Biochemist: The target is a DUF4156 domain-containing protein from an unclassified Bacteriovorax, possibly just one domain of it: MKTLTLSILAVLTLTSCAVSKTKLTAQGDKIKVVHKKPSKCSAVVSVIGENDEGVLDLATNHARNLAGEKSANTLHVTDEVSHGSKWRVHATGYICK

The starting binder is a nanobody: QVQLVETGGGLVQPGGSLRLSCTASGFTFSDNRMTWYRQAPGKQRELVAVINPDGGRANYTDSVRGRFTISRDNTKNMVYLQMNSLKPEDTAVYYCNVYPSDSWGQGTQVTVSS

Predicted structure:
Amino acid sequence: MKTLTLSILAVLTLTSCAVSKTKLTAQGDKIKVVHKKPSKCSAVVSVIGENDEGVLDLATNHARNLAGEKSANTLHVTDEVSHGSKWRVHATGYICK
Amino acid sequence: QVQLVETGGGLVQPGGSLRLSCTASGFTFSDNRMTWYRQAPGKQRELVAVINPDGGRANYTDSVRGRFTISRDNTKNMVYLQMNSLKPEDTAVYYCNVYPSDSWGQGTQVTVSS
């Protein structure tokens, strides 16, 4: 009996948690996205951004967060690859002065 | 500011072809990846195709691969979508864009119906 009262509340909280990896972190939000290889920069990481809903901006946000964890300040998007209706963003994180 | 104007939509029979055009301004066109999205009534906008800045590499959602071709002309600040072997499920409003961008054009309606 006690377990049934929490099921409705858990459904609402699960929808709130569904965006965690594509929600920009403070580090990710600071990342500049570029579509040409940046000059005079040091490559620090290769990342793949993912989004199950097929939204390129969300996949890119995930890539920015991953690159930000490695102290990148610039993300060079190198490819966008589909699988079904899902899209993945391939990118290289750089530190640029 | 970013401005995007889509043209070339229309009514076409299944198996037919259309070529969409997009004129872009307000950014350095040749430095940016360009996209086509579509949105059918009651559905989320979905990415259809993307092309790199020099036009040498493109990728597509699986449902259009082999039928649609994205291309660009950097001398005219234009991006195109050639749509062949059209199906009723391709019916949608089509939008071009640059990303990231919060600006959208009016789109162009494509209707595939017998």

Numbering runs sequentially along each chain, with no antibody scheme. How does it sit?

Structural biologist: Every structure and binding effect we discuss is computed, not measured. Binder Asp31 and Arg33 in CDR1 form salt bridges with target Lys36 and Glu80. CDR2 lies against the target's strands, Tyr99 in CDR3 reaches the target's His35 loop and helix, and the framework touches target Leu56, Ser82, Gly84 and Trp87.

Biochemist: Binder Arg57 in CDR2 makes a salt bridge with target Asp79. Before I order R57L, does it hurt binding?

Structural biologist: Yes, predicted binding suffers badly, and no reliable pose emerges. Leucine probably fails because it cannot pair with the acid.

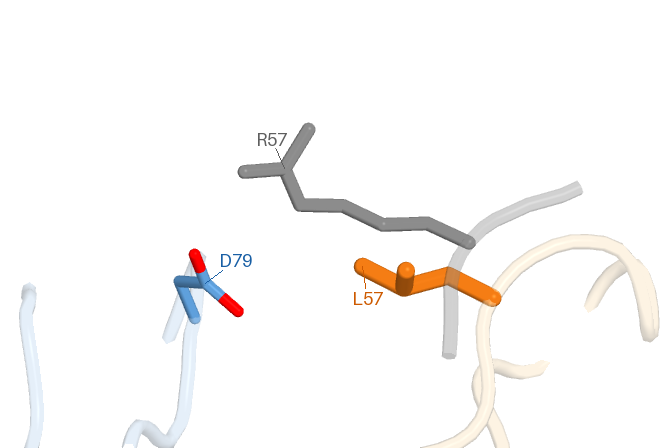
R57L near target Asp79, with the old side chain gray, the new one orange and target residues blue. These views use one predicted model apiece and draw its polar contacts as dashes; only those that persist from model to model count as bonds in the text.

Biochemist: Binder Arg33 touches target His35 and pairs with Glu80. What is the expected outcome of R33Y?

Structural biologist: Probably diminished binding. The model cannot place this mutant confidently; a rigid ring may fit that polar spot poorly.

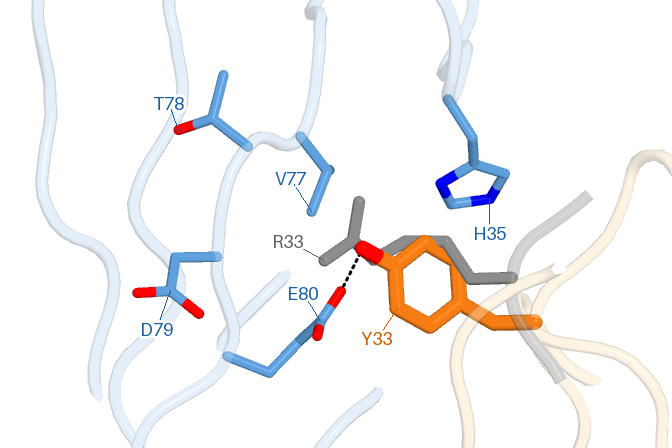
R33Y with target His35, Asp79 and Glu80.

Biochemist: Binder Asp31 pairs with target Lys36, Val50 in CDR2 rests on target Glu80 and Trp87, and Pro100 in CDR3 grazes target His35 and Asp57. Do D31Y, V50F and P100E together reduce binding?

Structural biologist: Yes, sharply, by prediction. The pose is uncertain. Phenylalanine may crowd the interface, but no single substitution can be blamed.

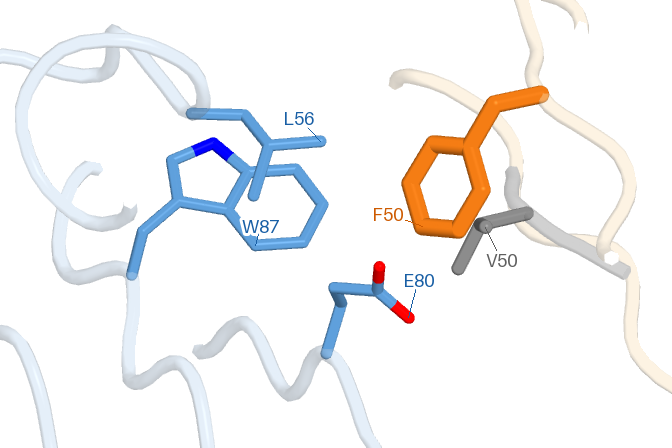
V50F with target Leu56, Glu80 and Trp87.

Biochemist: Binder Asn59 in CDR2 hydrogen-bonds to the backbone of target Glu80 and lies against Trp87. Would N59L hurt?

Structural biologist: Yes, predicted binding falls steeply, with no dependable pose. Leucine is similar in size but cannot make that hydrogen bond, which likely matters.

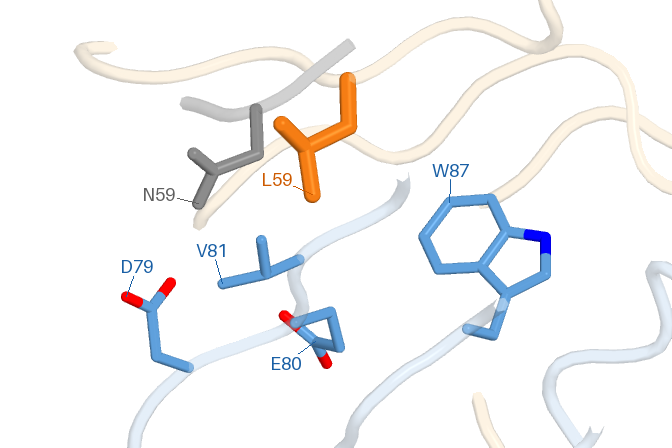
N59L with target Glu80, Val81 and Trp87.

Biochemist: What should I expect from D31Y alone, at the binder's salt bridge to target Lys36?

Structural biologist: Probably much improved binding, making this the current lead. Tyr31 has no stable target contact, but binder Arg33 gains a salt bridge to target Asp57 and contacts with Leu56 and Thr60. Arg33 stops packing on target Glu80, as does binder Tyr99 on target His35. The benefit may come from this rearrangement.

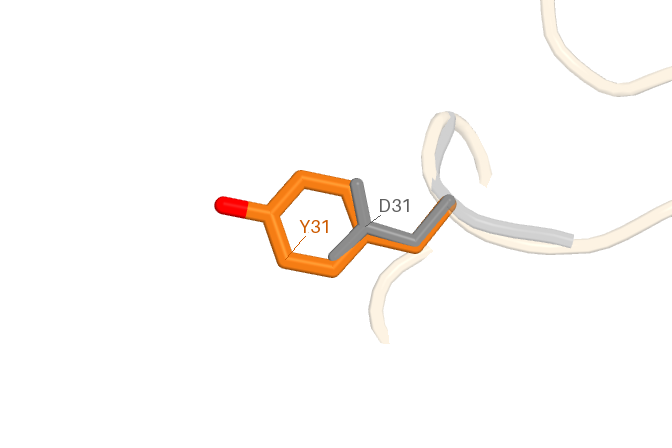
D31Y, with the old binder laid onto the new pose and no target residue close enough to draw.

Biochemist: Binder Thr35 in CDR1 brushes target Leu56, while Val50 now rests on target Leu56, Glu80 and Trp87. Do T35F and V50H reduce binding?

Structural biologist: Yes, a large loss is predicted, and the placement is unreliable. Either ring could be too bulky.

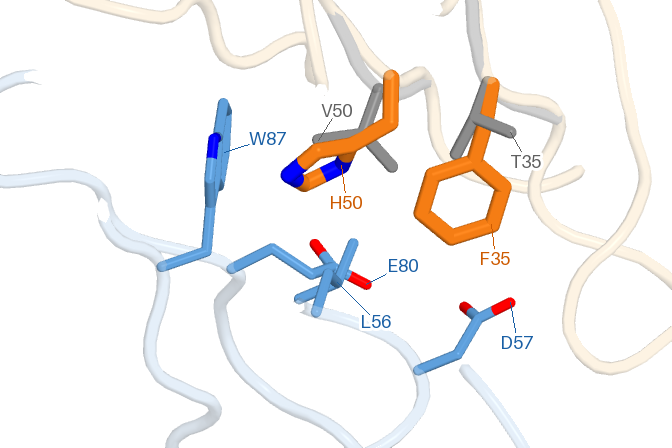
V50H and T35F laid onto the earlier pose, with target Leu56, Asp57, Glu80 and Trp87.

Biochemist: Binder Pro53 in CDR2 lies against target His35. Before I order P53T, does it cost anything?

Structural biologist: Yes, predicted binding suffers greatly. Thr53 only skims target His35 and Lys36. Binder Arg33 packs on target Glu80 again but loses its salt bridge to Asp57, and binder Val50 leaves target Leu56. Threonine seems to unsettle this arrangement.

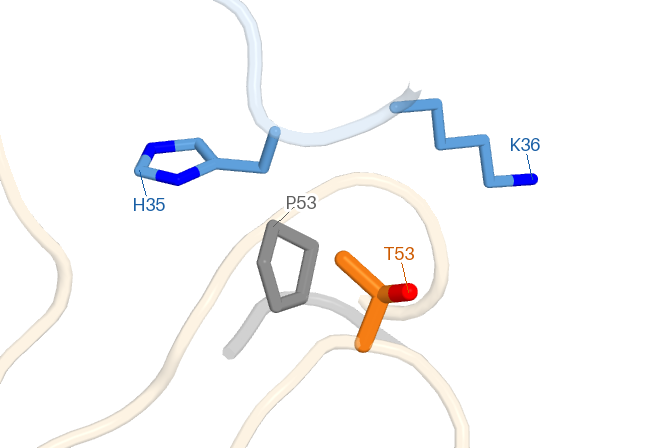
P53T with target His35 and Lys36.

Biochemist: Binder Arg33 bridges target Asp57 and Glu80. Binder Tyr99 now touches target Asp57 and Thr60 and hydrogen-bonds to Asn61 and Arg64. What is expected of R33N with Y99R?

Structural biologist: Probably much weaker binding, with no trustworthy pose. Losing the salt bridges or the ring could each explain it.

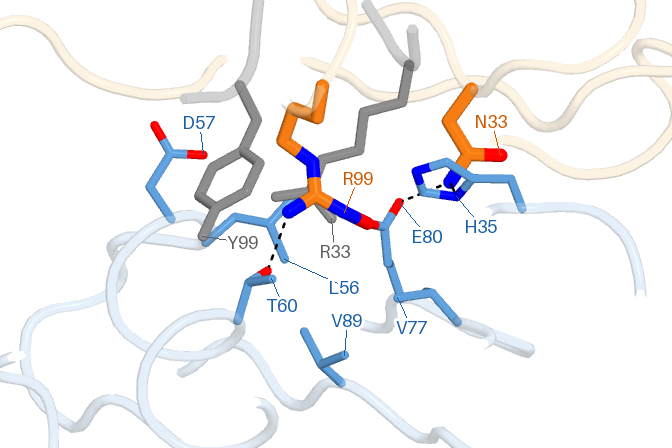
R33N and Y99R with target His35, Asp57, Thr60 and Glu80.

Biochemist: Binder Pro53 touches target His35, and Asn59 holds the backbone of target Glu80. Do P53V and N59S reduce binding?

Structural biologist: Yes, heavily in the prediction, which settles on no clear pose. Serine may be too short to reach that backbone, though the valine could also be responsible.

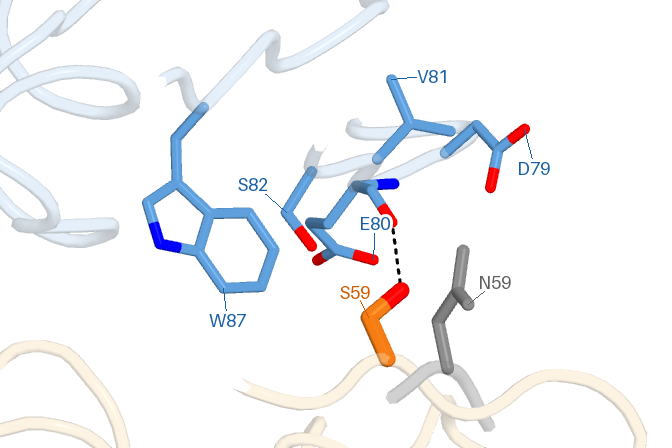
N59S with target Glu80, Val81 and Trp87.

Biochemist: Binder Tyr31 has no lasting contact, Arg57 now pairs with target Asp79 and Glu80, and Tyr99 lies on the target helix. Would Y31R, R57Y and Y99G hurt?

Structural biologist: Yes, predicted binding suffers severely, and the pose is undetermined. Removing both the charge at 57 and the ring at 99 plausibly costs too much.

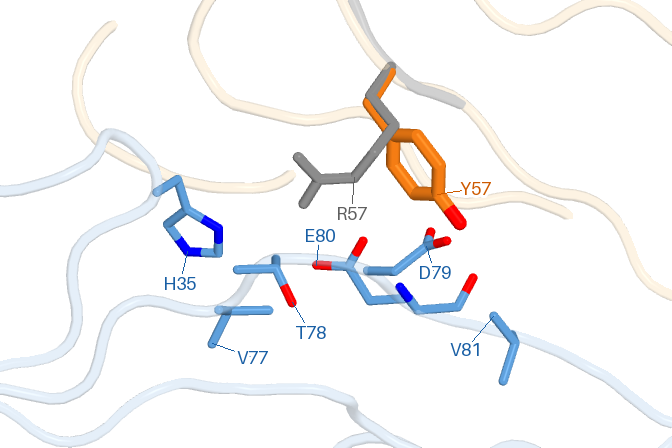
R57Y laid onto the earlier pose, with target Thr78, Asp79 and Glu80.

Biochemist: What is expected of R33N with P53T, replacing the binder's bridge between target Asp57 and Glu80 and its proline against target His35?

Structural biologist: Probably improved binding, so this becomes the current lead. Asn33 hydrogen-bonds to target His35 and Glu80, while Thr53 packs on target His35 and Lys36. Binder Tyr31 reaches target Lys36, and binder Tyr99 leaves target Asp57, Asn61 and Arg64 for His35. Both substitutions appeared in poorer mutants, so their value seems to depend on context: threonine may be acceptable once Arg33's arrangement no longer needs preserving.

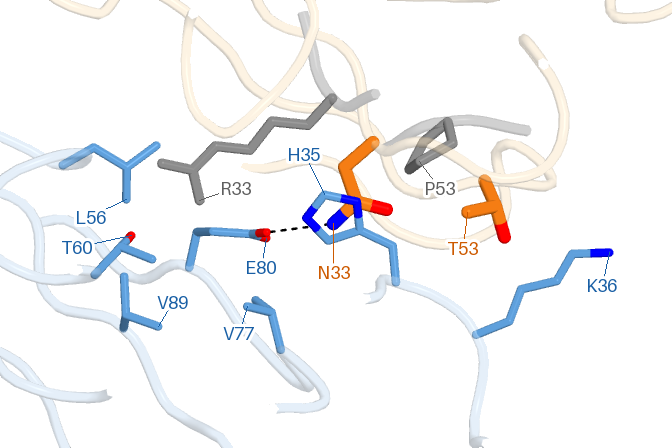
R33N and P53T with target His35, Lys36 and Glu80.

Biochemist: Binder Ser30 in CDR1 grazes target Lys36, Tyr31 packs on it, and Thr53 touches both it and His35. Do S30D, Y31D and T53W reduce binding?

Structural biologist: No, predicted binding increases, and this is now the current lead. Asp31 restores the salt bridge to target Lys36, which Asp30 only brushes. Trp53 packs on target His35 and Lys36 and hydrogen-bonds to the His35 backbone. Acids suit a lysine, and tryptophan offers a broad face with a hydrogen-bond donor, but the credit cannot be divided.

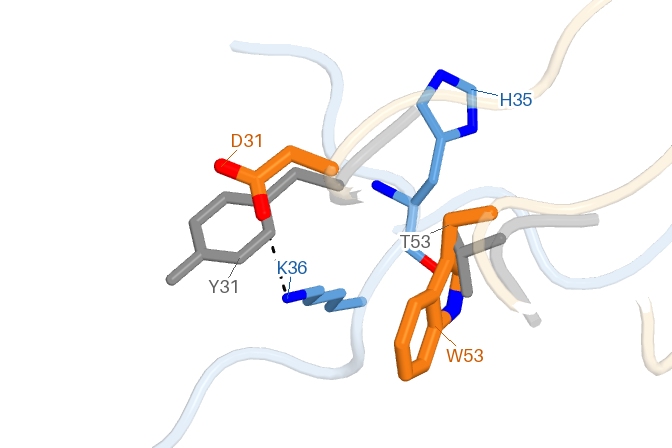
T53W and Y31D with target His35 and Lys36.

Biochemist: Binder Arg57 pairs with target Asp79 and Glu80 and bonds to the Thr78 backbone. Ser101 in CDR3 hydrogen-bonds to target Asp57. Before I order R57K with S101I, do they hurt?

Structural biologist: Yes, the predicted loss is large. Lys57 keeps the backbone bond but neither salt bridge, and Ile101 merely packs on target Asp57. Binder Asn33 and Tyr99 also lose hydrogen bonds to target His35. Arginine's broad, forked tip may matter beyond its charge, though either substitution could be at fault.

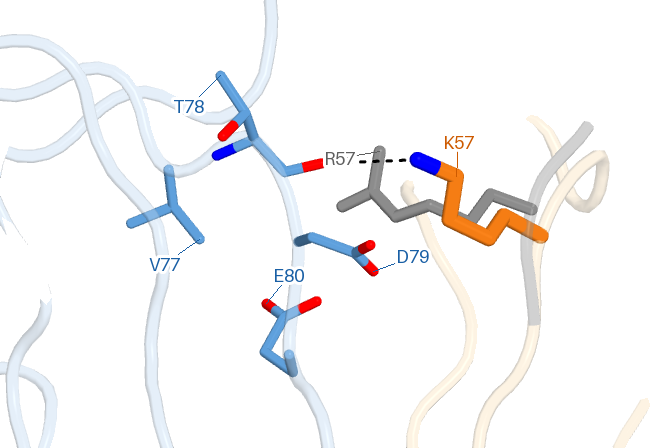
R57K with target Thr78, Asp79 and Glu80.

Biochemist: Binder Asn33 bonds to target His35 and Glu80, Tyr99 nestles among target His35, Leu56, Thr60, Val77 and Glu80, and Pro100 touches target Val33. What is expected of N33L, Y99L and P100G?

Structural biologist: Probably far weaker binding, without a credible pose. The leucines remove side-chain hydrogen bonds and glycine may loosen CDR3, but their effects are inseparable.

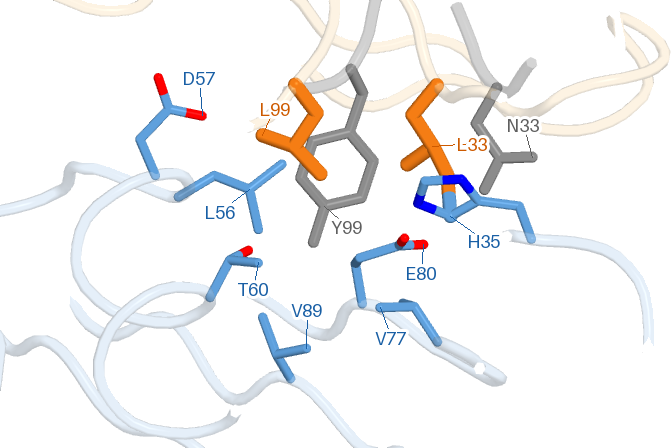
Y99L and N33L with target His35, Leu56, Thr60 and Glu80.

Biochemist: Binder Val50 sits against target Glu80 and Trp87. Does V50Y reduce binding?

Structural biologist: Yes, markedly, in the model. Tyr50 keeps that packing and hydrogen-bonds to target Glu80, but binder Asn33 loses its own bond to that acid. Every mutant with a ring here fares poorly, suggesting limited room.

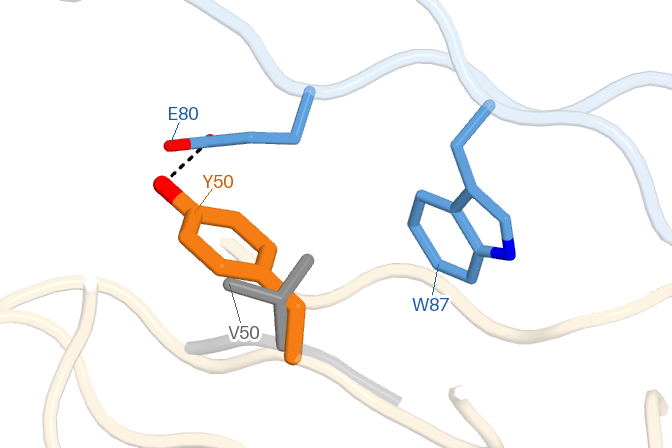
V50Y with target Glu80 and Trp87.

Biochemist: Binder Ser101 bonds to target Asp57 through both backbone and side chain. Would S101Y hurt?

Structural biologist: Yes, predicted binding suffers greatly. Tyr101 finds no consistent contact, and binder Tyr99 loses its hydrogen bond to target Thr60. As with isoleucine, a larger residue apparently cannot reproduce serine's close polar fit.

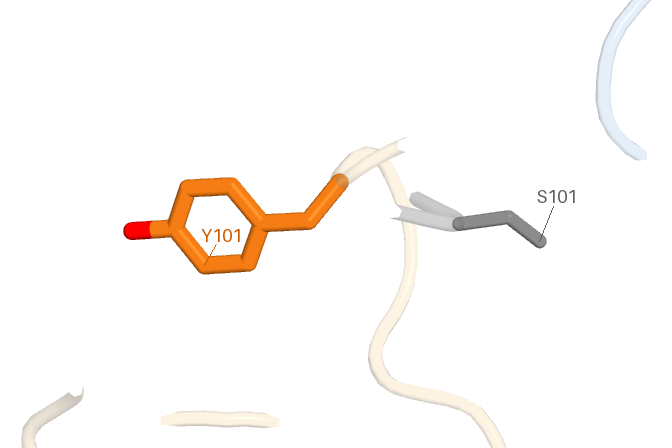
S101Y, with the old binder laid onto the new pose and no target residue close enough to draw.

Biochemist: Which design comes out best overall?

Structural biologist: The current lead, which differs from the start by S30D, R33N and P53W. It has a confidently modelled interface and far better predicted binding: QVQLVETGGGLVQPGGSLRLSCTASGFTFDDNNMTWYRQAPGKQRELVAVINWDGGRANYTDSVRGRFTISRDNTKNMVYLQMNSLKPEDTAVYYCNVYPSDSWGQGTQVTVSS

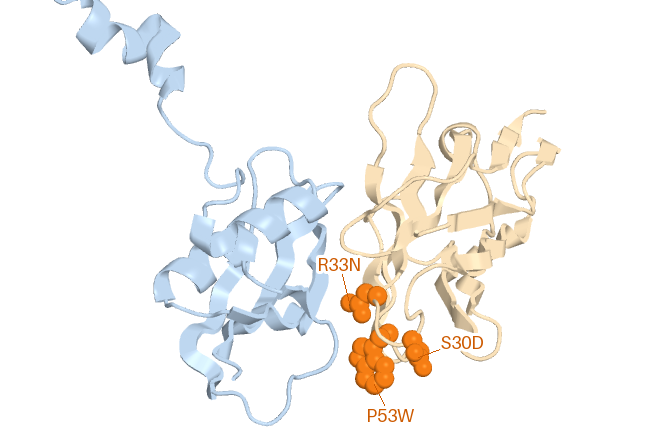
The final complex, target pale blue and binder pale orange, with side chains that differ from the start as orange spheres.

Biochemist: So what does this target want from a binder?

Structural biologist: The predictions favor arginine at binder position 57 for target Asp79 and Glu80, asparagine at 59 for the Glu80 backbone, compact valine at 50 against target Trp87, and serine at 101 for target Asp57. Around target His35 and Lys36, they favor Asp31, Asn33 and Trp53 as a set, although position 31 also accepts tyrosine. Binder Tyr99 spans the target's loop, helix and strand, but is never changed alone. Framework contacts with target Ser82, Gly84 and Trp87 persist, though no mutant tests them.

They disfavor rings at binder position 50, bulk at 101, and hydrophobic replacements for the hydrogen-bonding residues at 33, 57 and 59. Positions 33 and 53 are best judged together, since a substitution predicted to hurt alone can belong to a better combination.